Designing a minibinder against a Planctomycetota response regulator

The surface that the binder covers is mostly helical, with exposed leucines and isoleucines bordered by acidic side chains on one side and an arginine on the other. It belongs to a response regulator from Planctomycetota, whose sequence here may be just one domain of the protein. All structures and outcomes are computed, with each effect coming from a comparison of predicted interfaces and none from measurement.

The target sequence is: MHEPLHKILLIEPEARVVEMMIEALTREFAAQITCLSHGAEALDVELLEPHDLVVATMDPPDLEGAELAEHLASISRRPVIVTARDLNVEETLRLLRAGVREVLLKPFPIAGLVETARRALEAHRLQREHARRHRQLRELTRRFVRERRQLNEKVELVCRDLVGAHRRLVQRVLRLEDRAETLA

The starting binder, 67 residues long, is: PPYEVSRSPLSKEDRKLLSEAIIKVIKQAKEKGVDVYEALEKLRRMVLRYIKNPEALRRILKAILKS

Folding the sequences together gives this model.
């Protein structure tokens, strides 16, 4: 059984929560986990090495959490799961506008984390497969159009040559008819 | 260890500059109606080109922040 190694980025300042998340995720997934305590580091890390899943706190010590989530969503088309102690209505709306659909309220159960991560990773996999097939279809369409154009160009060249040969033949026939008339 | 802490070749100061540049690029792209993902991909490629020359990268990042 060959499971792909999932690259998962965690942004969580509390060591106990980090340890719980790592244990839960590595038990359920073949995962390479990068863990950060600060939001600013997450932006450059995700820019340079995109992950399959990002789990980000609303409470980083160095950035406002909704801003962190918004920026991460802008950097990557990968799913972002947000963890929070609580969310007010304004924060919830900011997350929705940024495209964040998965939120875990602390304290969250291990099963909740795993199920949310599974859902996010599967959605990402399906998006990647759809994008791959769409690119393949576009490439095939471009190749078909190009080949048809090349064929039409070849047909035009052959037709031009045939018209020229026909014209020369007609001119020869007309000269023979002229000679036949003068003999007559 | 059961997890890997980020091992960026950039100094802490340079990573802060990059993070600020990322935020600025996102803002500028949104203001100009430019595709944010394309703008960030240009930034990513530029950073990777100069990753082994921190002084050049720092100058470029500071120029982005001043633009």
């Amino acid at each position: 059984m060959h499971e792909p190694l999932h690259k998962i980025l965690l942004i969580e300042p509390e060591a106990r929560v980090v340890e719980m998340m790592i244990e839960a995720l590595t038990r359920e997934f073949a995962a390479q986990i990068t863990c950060l305590s600060h939001g600013a580091e997450a932006l450059d890390v995700e820019l340079l090495e995109p992950h399959d899943l990002v789990v980000a706190t609303m409470d980083p010590p160095d950035l406002e959490g909704a801003e962190l989530a918004e920026h991460l969503a802008s950097i990557s088309r990968r799913p972002v799961i947000v963890t929070a102690r609580d969310l007010n209505v304004e924060e919830t709306l900011r997350l929705l506008r940024a495209g964040v659909r998965e939120v875990l309220l602390k304290p969250f159960p291990i099963a909740g984390l795993v199920e949310t991560a599974r859902r996010a990773l599967e959605a990402h996999r399906l998006q990647r497969e759809h994008a791959r097939r769409h690119r393949q279809l576009r490439e095939l369409t471009r190749r078909f159009v190009r080949e048809r154009r090349q064929l039409n160009e070849k047909v035009e060249l052959v037709c031009r040559d045939l018209v020229g040969a026909h014209r020369r033949l007609v001119q020869r026939v007309l000269r023979l008819e002229d000679r036949a008339e003068t003999l007559a | 260890p059961p997890y890997e802490v980020s091992r960026s070749p950039l100094s802490k100061e340079d990573r802060k500059l990059l993070s600020e540049a990322i935020i600025k690029v996102i803002k500028q792209a949104k203001e100009k109606g430019v595709d944010v993902y394309e703008a960030l991909e240009k930034l990513r490629r530029m950073v990777l080109r100069y990753i082994k020359n921190p002084e050049a990268l720092r100058r470029i990042l500071k120029a982005i922040l001043k633009s």

At the start, the binder's first helix lies along target Ile33. Its second helix crosses target Ala40, Glu41, Leu43, Asp44, Leu47, His71, Ser74 and Ile75, and its third also reaches target Leu48 and Arg77. Every mutation is made in the binder, on the current lead, meaning the best design so far.

Is Y3A with R15K predicted to be deleterious to binding? No, it is neutral, and the starting design stays the lead. Binder Tyr3 rests against target Ile22 and Ile33, which alanine only grazes, and binder Glu4 loses its backbone hydrogen bond to target Ile33. Lysine at position 15 keeps the arginine's salt bridge to target Glu41, though not its packing. These contacts may contribute little, or the changes may offset one another.

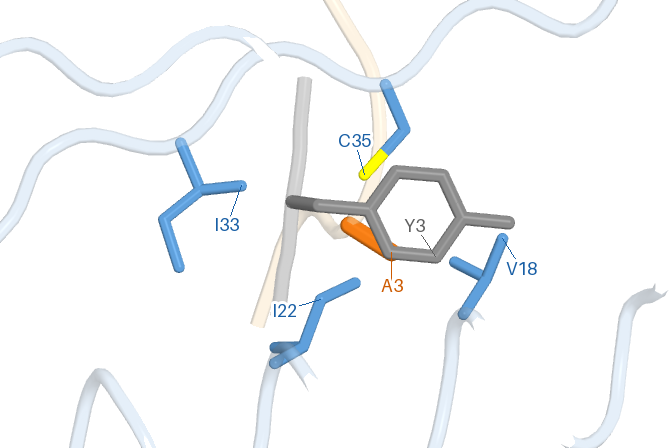
Y3A beside target Val18, Ile22, Ile33 and Cys35, with the old side chain gray, the new one orange and target residues blue. The close-ups each come from a single predicted structure, whose polar contacts are dashed; some don't hold up in repeat predictions, and the text doesn't count them.

Is V36M a predicted upgrade over the current lead for binding? No, it's a sideways move, and it is not kept. Binder Val36, in the third helix, just brushes target Ser74, while the longer methionine lies against it. A greasy side chain probably gains little from covering a small polar one.

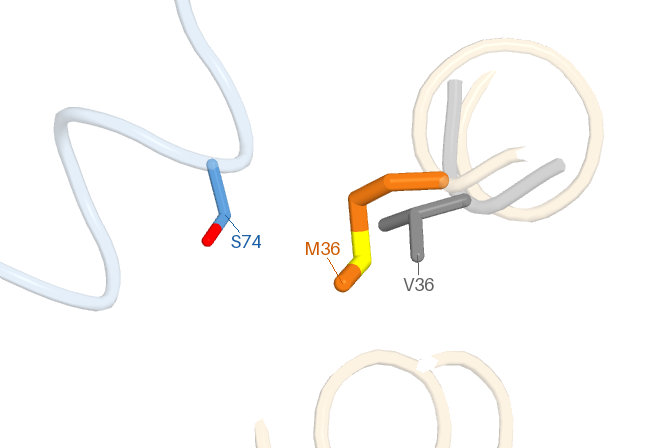
V36M beside target Ser74.

Would the Y37H variant be expected to bind less well than the current lead? No, it would bind better, and it becomes the lead. Binder Tyr37 leans on target Ile75 and Arg77. Histidine gives up the isoleucine, keeps the arginine and adds a hydrogen bond to the backbone of target Ser74. The smaller ring seems to place a polar nitrogen well for the end of that target helix.

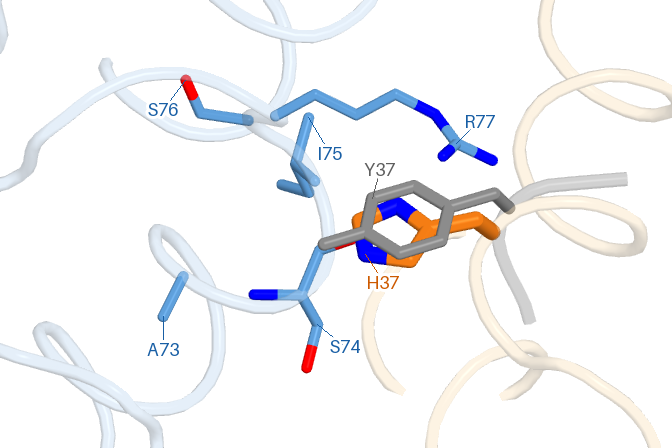
Y37H beside target Ser74, Ile75 and Arg77.

Which word fits the I22M variant's predicted binding, stronger or weaker? Much weaker, so isoleucine stays. Binder Ile22, in the second helix, sits among target Leu43, Asp44, Leu47 and Ile75, and with methionine the model cannot place the binder reliably. Both residues are hydrophobic, which suggests that this spot needs isoleucine's compact, branched shape.

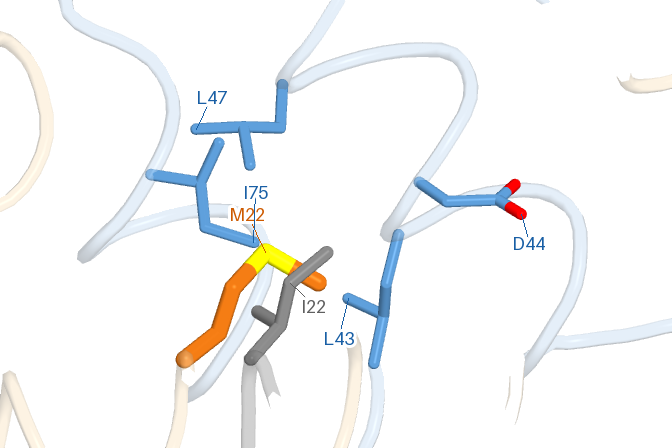
I22M among target Leu43, Asp44, Leu47 and Ile75.

Does combining Y3E, R15S and R44E harm predicted binding? Yes, severely, and the design is dropped. In the current lead, binder Tyr3 touches target Cys35, binder Arg15 forms a salt bridge with target Asp44, and binder Arg44 lies on target Leu47 and hydrogen-bonds to its backbone. The variant has no dependable bound arrangement. Removing two positive charges and adding two negative ones plausibly suits this acidic surface badly, but no single mutation can be blamed.

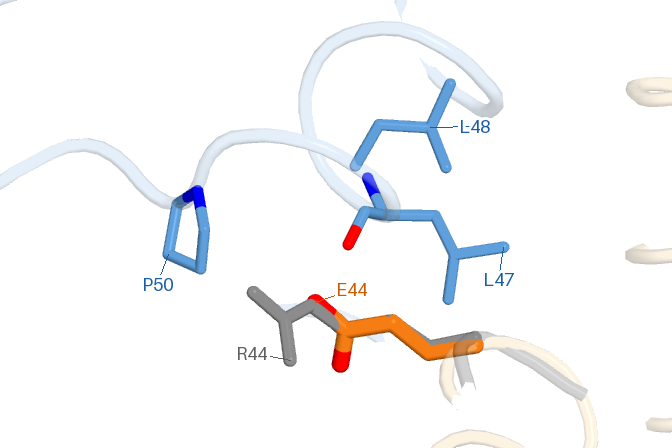
R44E near target Leu47, Leu48 and Pro50, with the variant laid onto the earlier design's pose.

Do P2E, I26L and R44K together upgrade predicted binding? No, they are a steep downgrade and are discarded. Binder Pro2 is only lightly in contact with target Ile33, but binder Ile26 rests on target His71 and Ser74, and binder Arg44 holds target Leu47. Afterwards, the binder's position is uncertain. Lysine preserves arginine's charge and leucine preserves isoleucine's size, so exact shape may matter, although the added glutamate could also be responsible.

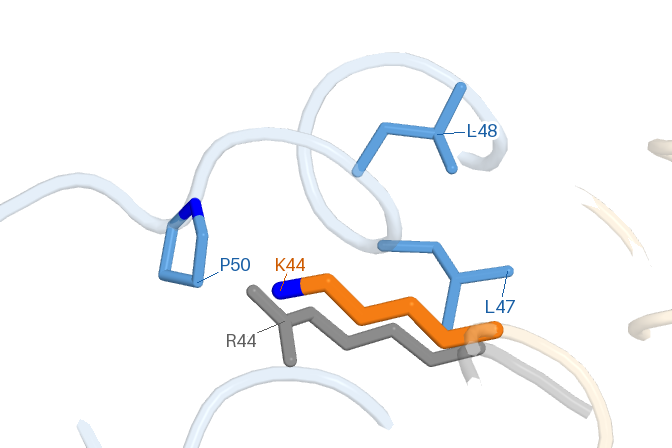
R44K near target Leu47, Leu48 and Pro50.

Would the H37E variant be predicted to bind less well than the current lead? Yes, far less well, so histidine remains. A glutamate might seem a natural partner for target Arg77, yet the model finds no convincing complex. Glutamate has no ring to lay against the arginine, as both tyrosine and histidine do. Nor can its charged side chain donate a hydrogen bond to the backbone of target Ser74. Either shortcoming could explain the loss.

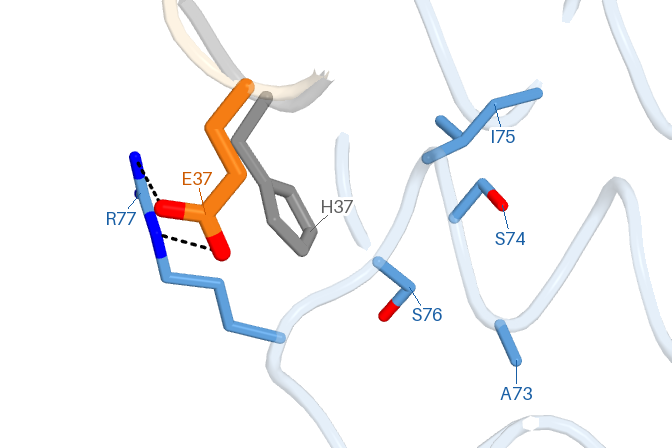
H37E beside target Ser74, Ile75 and Arg77.

With Y3A, V5E and L40F, is the modelled binding stronger or weaker? Weaker, and the lead is unchanged. Binder positions 3 and 5 lose their touch on target Cys35 and Thr34. Phenylalanine at 40 meets target Leu47 and Ile75 just as leucine does, but its neighbours shift: binder Ile22 leaves target Ile75, binder Ile23 leaves target His71, and binder Ile26 trades target Ser74 for Ile75. The larger ring may crowd this cluster, though it is not tested alone.

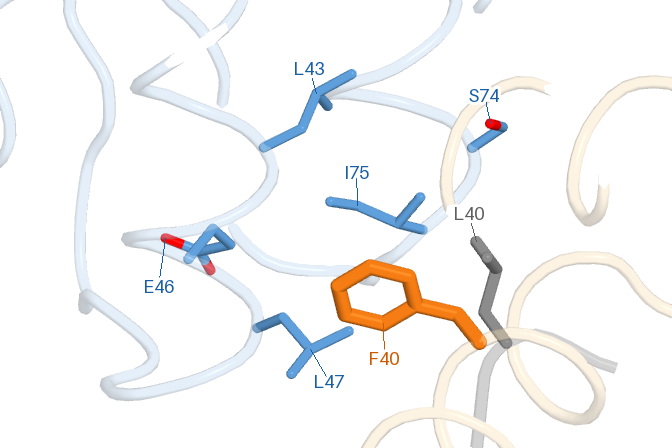
L40F near target Leu43, Leu47 and Ile75.

Is R7Y expected to be deleterious to binding? No, it is advantageous, and this design takes the lead. Neither arginine nor tyrosine at this first-helix position holds a lasting contact with the target. Elsewhere, binder Ser6 settles on target Thr34 and binder Arg15 gains a hydrogen bond to the backbone of target Glu41. The benefit may be indirect, through how the first helix sits.

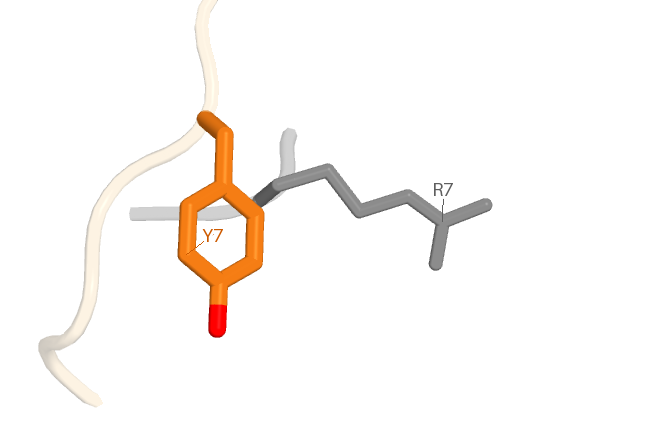
R7Y, with no target residue close enough to draw.

Is P1S with K42V an upgrade in predicted binding? No, it's a downgrade, and neither mutation is kept. Binder position 1, at the chain's tip, and position 42, in the third helix, have no consistent target partner before or after. Binder Ser6 loses its contact with target Thr34, but that offers little explanation.

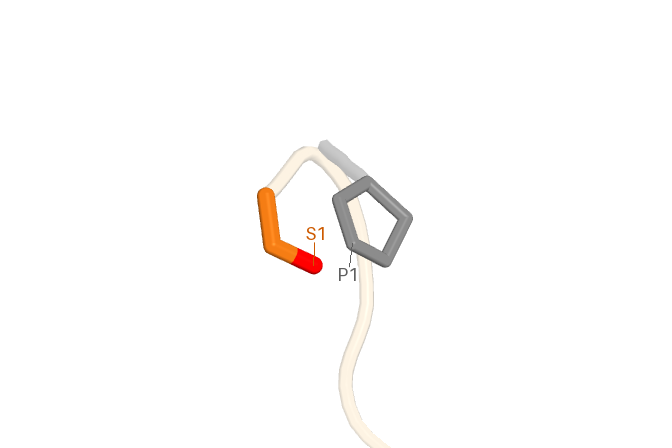
P1S, with no target residue close enough to draw.

Would K42V on its own be expected to bind less well than the current lead? Yes, much less well, so Lys42 is retained. Neither side chain engages the target steadily, so contacts do not explain the drop. Valine favors helices less than lysine does and removes a positive charge, either of which might unsettle the binder.

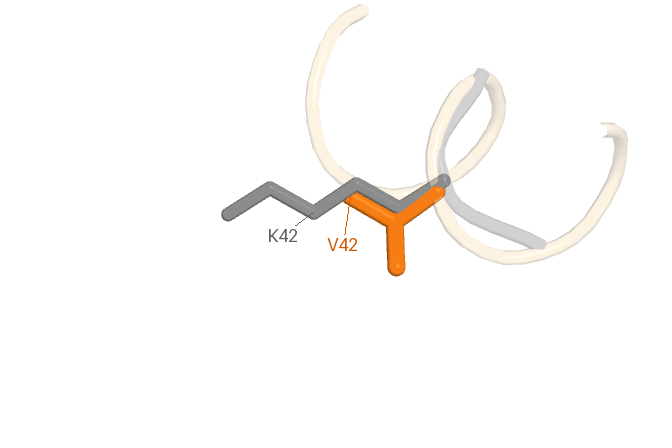
K42V, with no target residue close enough to draw.

Is predicted binding stronger or weaker when E38D accompanies K42V? Weaker than the current lead, and the pair is set aside. Both third-helix positions lack stable target contacts before and after. The loss is smaller than with K42V alone, so aspartate at 38 may soften it, for reasons the interface does not reveal.

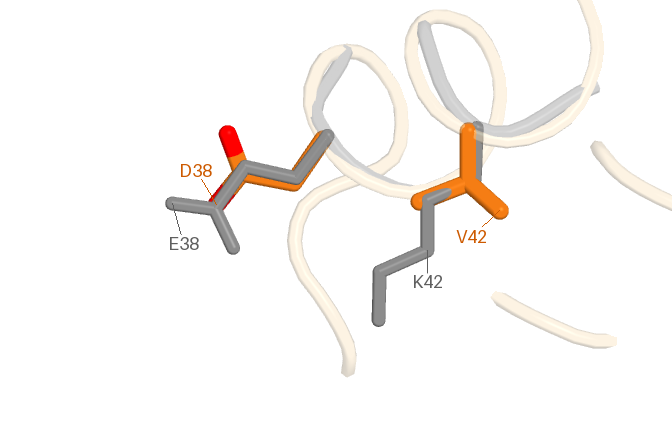
E38D and K42V, with no target residue close enough to draw.

Are S6V, I22L and L40M together deleterious to modelled binding? Yes, very, and none is carried forward. In the current lead, binder Ser6 touches target Thr34 and Val45, while binder Ile22 and Leu40 share target Leu47 and Ile75. With the mutations, no trustworthy complex emerges. The result echoes I22M and fits a need for isoleucine at 22, but the other two mutations may contribute.

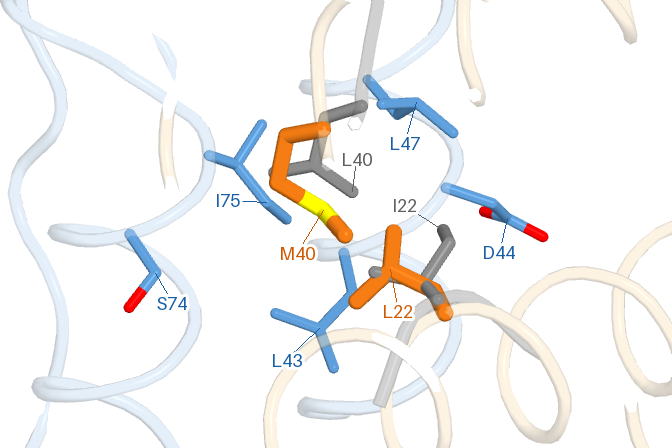
I22L and L40M among target Leu43, Asp44, Leu47, Ser74 and Ile75.

Does the combination of Y3N, E4L and R15K improve on the current lead's predicted binding? Yes, it's an upgrade, and all three are carried forward. The first helix lets go of its earlier partners: binder Tyr3 no longer lies on target Ile22 and Cys35, position 4 loses its backbone hydrogen bonds to target Ile33 and Cys35, and binder Ser6 leaves target Thr34. Binder Lys15 only skims target Asp44, where arginine made a salt bridge, and binder Ser19 switches its hydrogen bond from target Ala40 to Asp44. These changes, mostly losses, do not account for the gain, though the first helix may be freed to sit elsewhere.

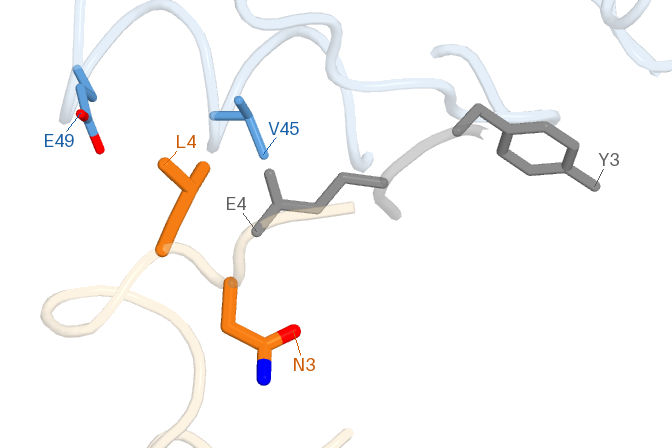
E4L and Y3N near target Val45 and Glu49, with the old binder laid onto the new pose.

Would a variant with L18H and S19L be predicted to bind less well? Yes, far less well, and the lead stands. Binder Leu18 lies against target Asp44, and binder Ser19 fits against target Ala40 while hydrogen-bonding to Asp44. The variant cannot be docked with confidence. Leucine may be too bulky for the serine's close quarters, although the histidine could be at fault too.

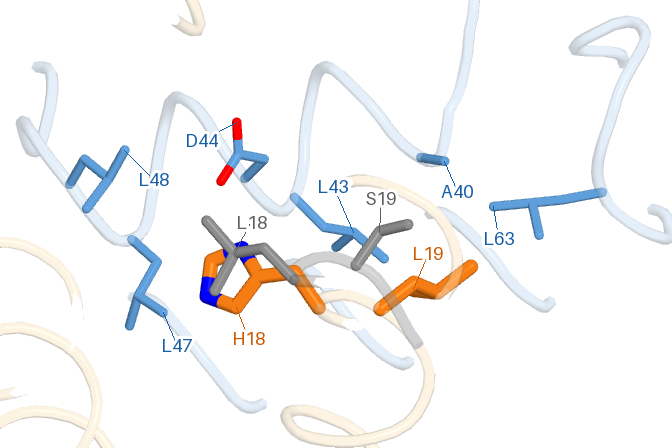
S19L and L18H near target Ala40, Leu43 and Asp44.

Which describes predicted binding with E38D and E41D, stronger or weaker? Stronger, making this the new lead. Neither binder glutamate has a steady target partner, and binder Asp38 has none either, but binder Asp41 forms a salt bridge with target Arg77. The shorter side chain appears to put the same charge in a better place. That is the likeliest source of the gain, though Asp38 may share in it.

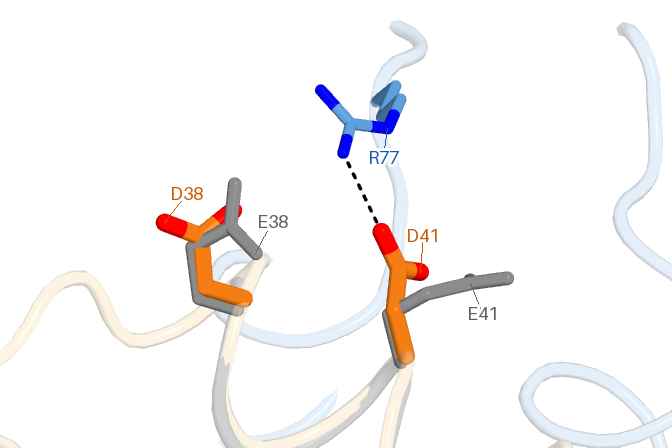
E41D and E38D with target Arg77.

Is the set K32R, K42V and M46E deleterious to predicted binding? Yes, and it is not adopted. None of these binder positions, in the second and third helices, keeps a target contact before or after. Binder Ile26 gains a contact with target Ile75, which does not explain a loss. Every design containing K42V fares worse, making it the main suspect.

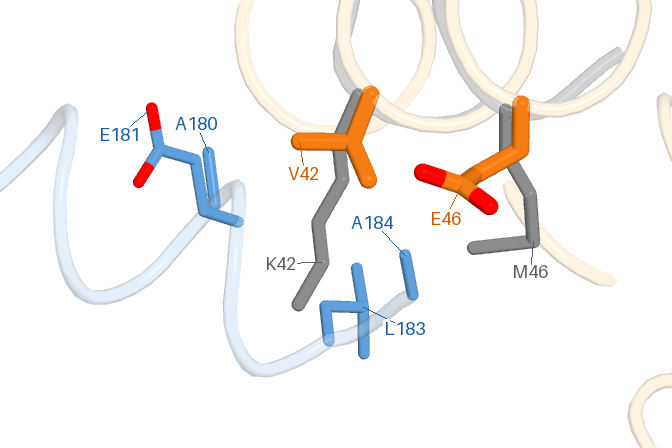
K42V and M46E near target Ala180, Glu181, Leu183 and Ala184.

The best design overall carries Y3N, E4L, R7Y, R15K, Y37H, E38D and E41D. It is predicted to bind far better than the starting design, with a confidently modelled interface.

Its sequence is: PPNLVSYSPLSKEDKKLLSEAIIKVIKQAKEKGVDVHDALDKLRRMVLRYIKNPEALRRILKAILKS

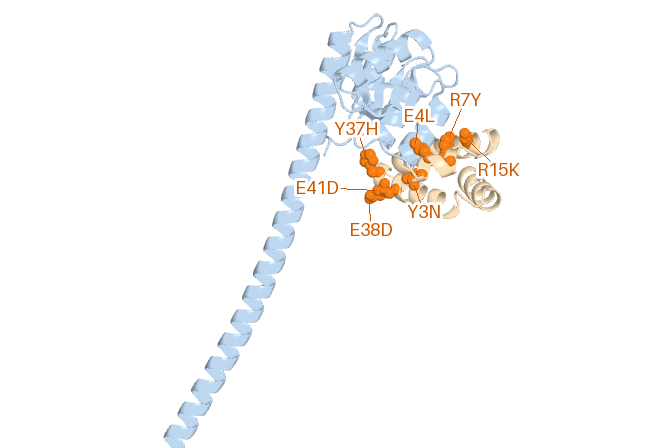
The whole final complex, with the target pale blue, the binder pale orange and side chains that differ from the start as orange spheres.

The predictions favor a closely fitted hydrophobic centre. Binder Ile22 and Leu40 cover target Leu47 and Ile75, Ile22 and Ile23 meet target Leu43, and Ile23 and Ile26 lie on target His71. Binder Leu43, Val47 and Leu48 extend this cover over target Leu47 and Leu48, while binder Arg44 bonds to the backbone of target Leu47.

Around that centre, they favor well-placed polar groups: histidine at binder position 37 and aspartate at 41 for target Arg77, and a small serine at 19, beside Leu18, for target Ala40 and Asp44. In the final model, the first helix also works this edge. Binder Asn3 hydrogen-bonds to target Leu48 and Glu49, binder Leu4 lies on target Val45 and Glu49, and binder Tyr7 spans target Glu41, Asp44, Val45 and Leu48, with a hydrogen bond to Asp44. Its original contacts around target Ile33 appear dispensable.

The predictions argue most clearly against methionine at binder position 22, glutamate at 37 and valine at 42, each costly on its own. They also advise caution in changing binder positions 18, 19, 26, 40 and 44, although that evidence comes only from combined mutations.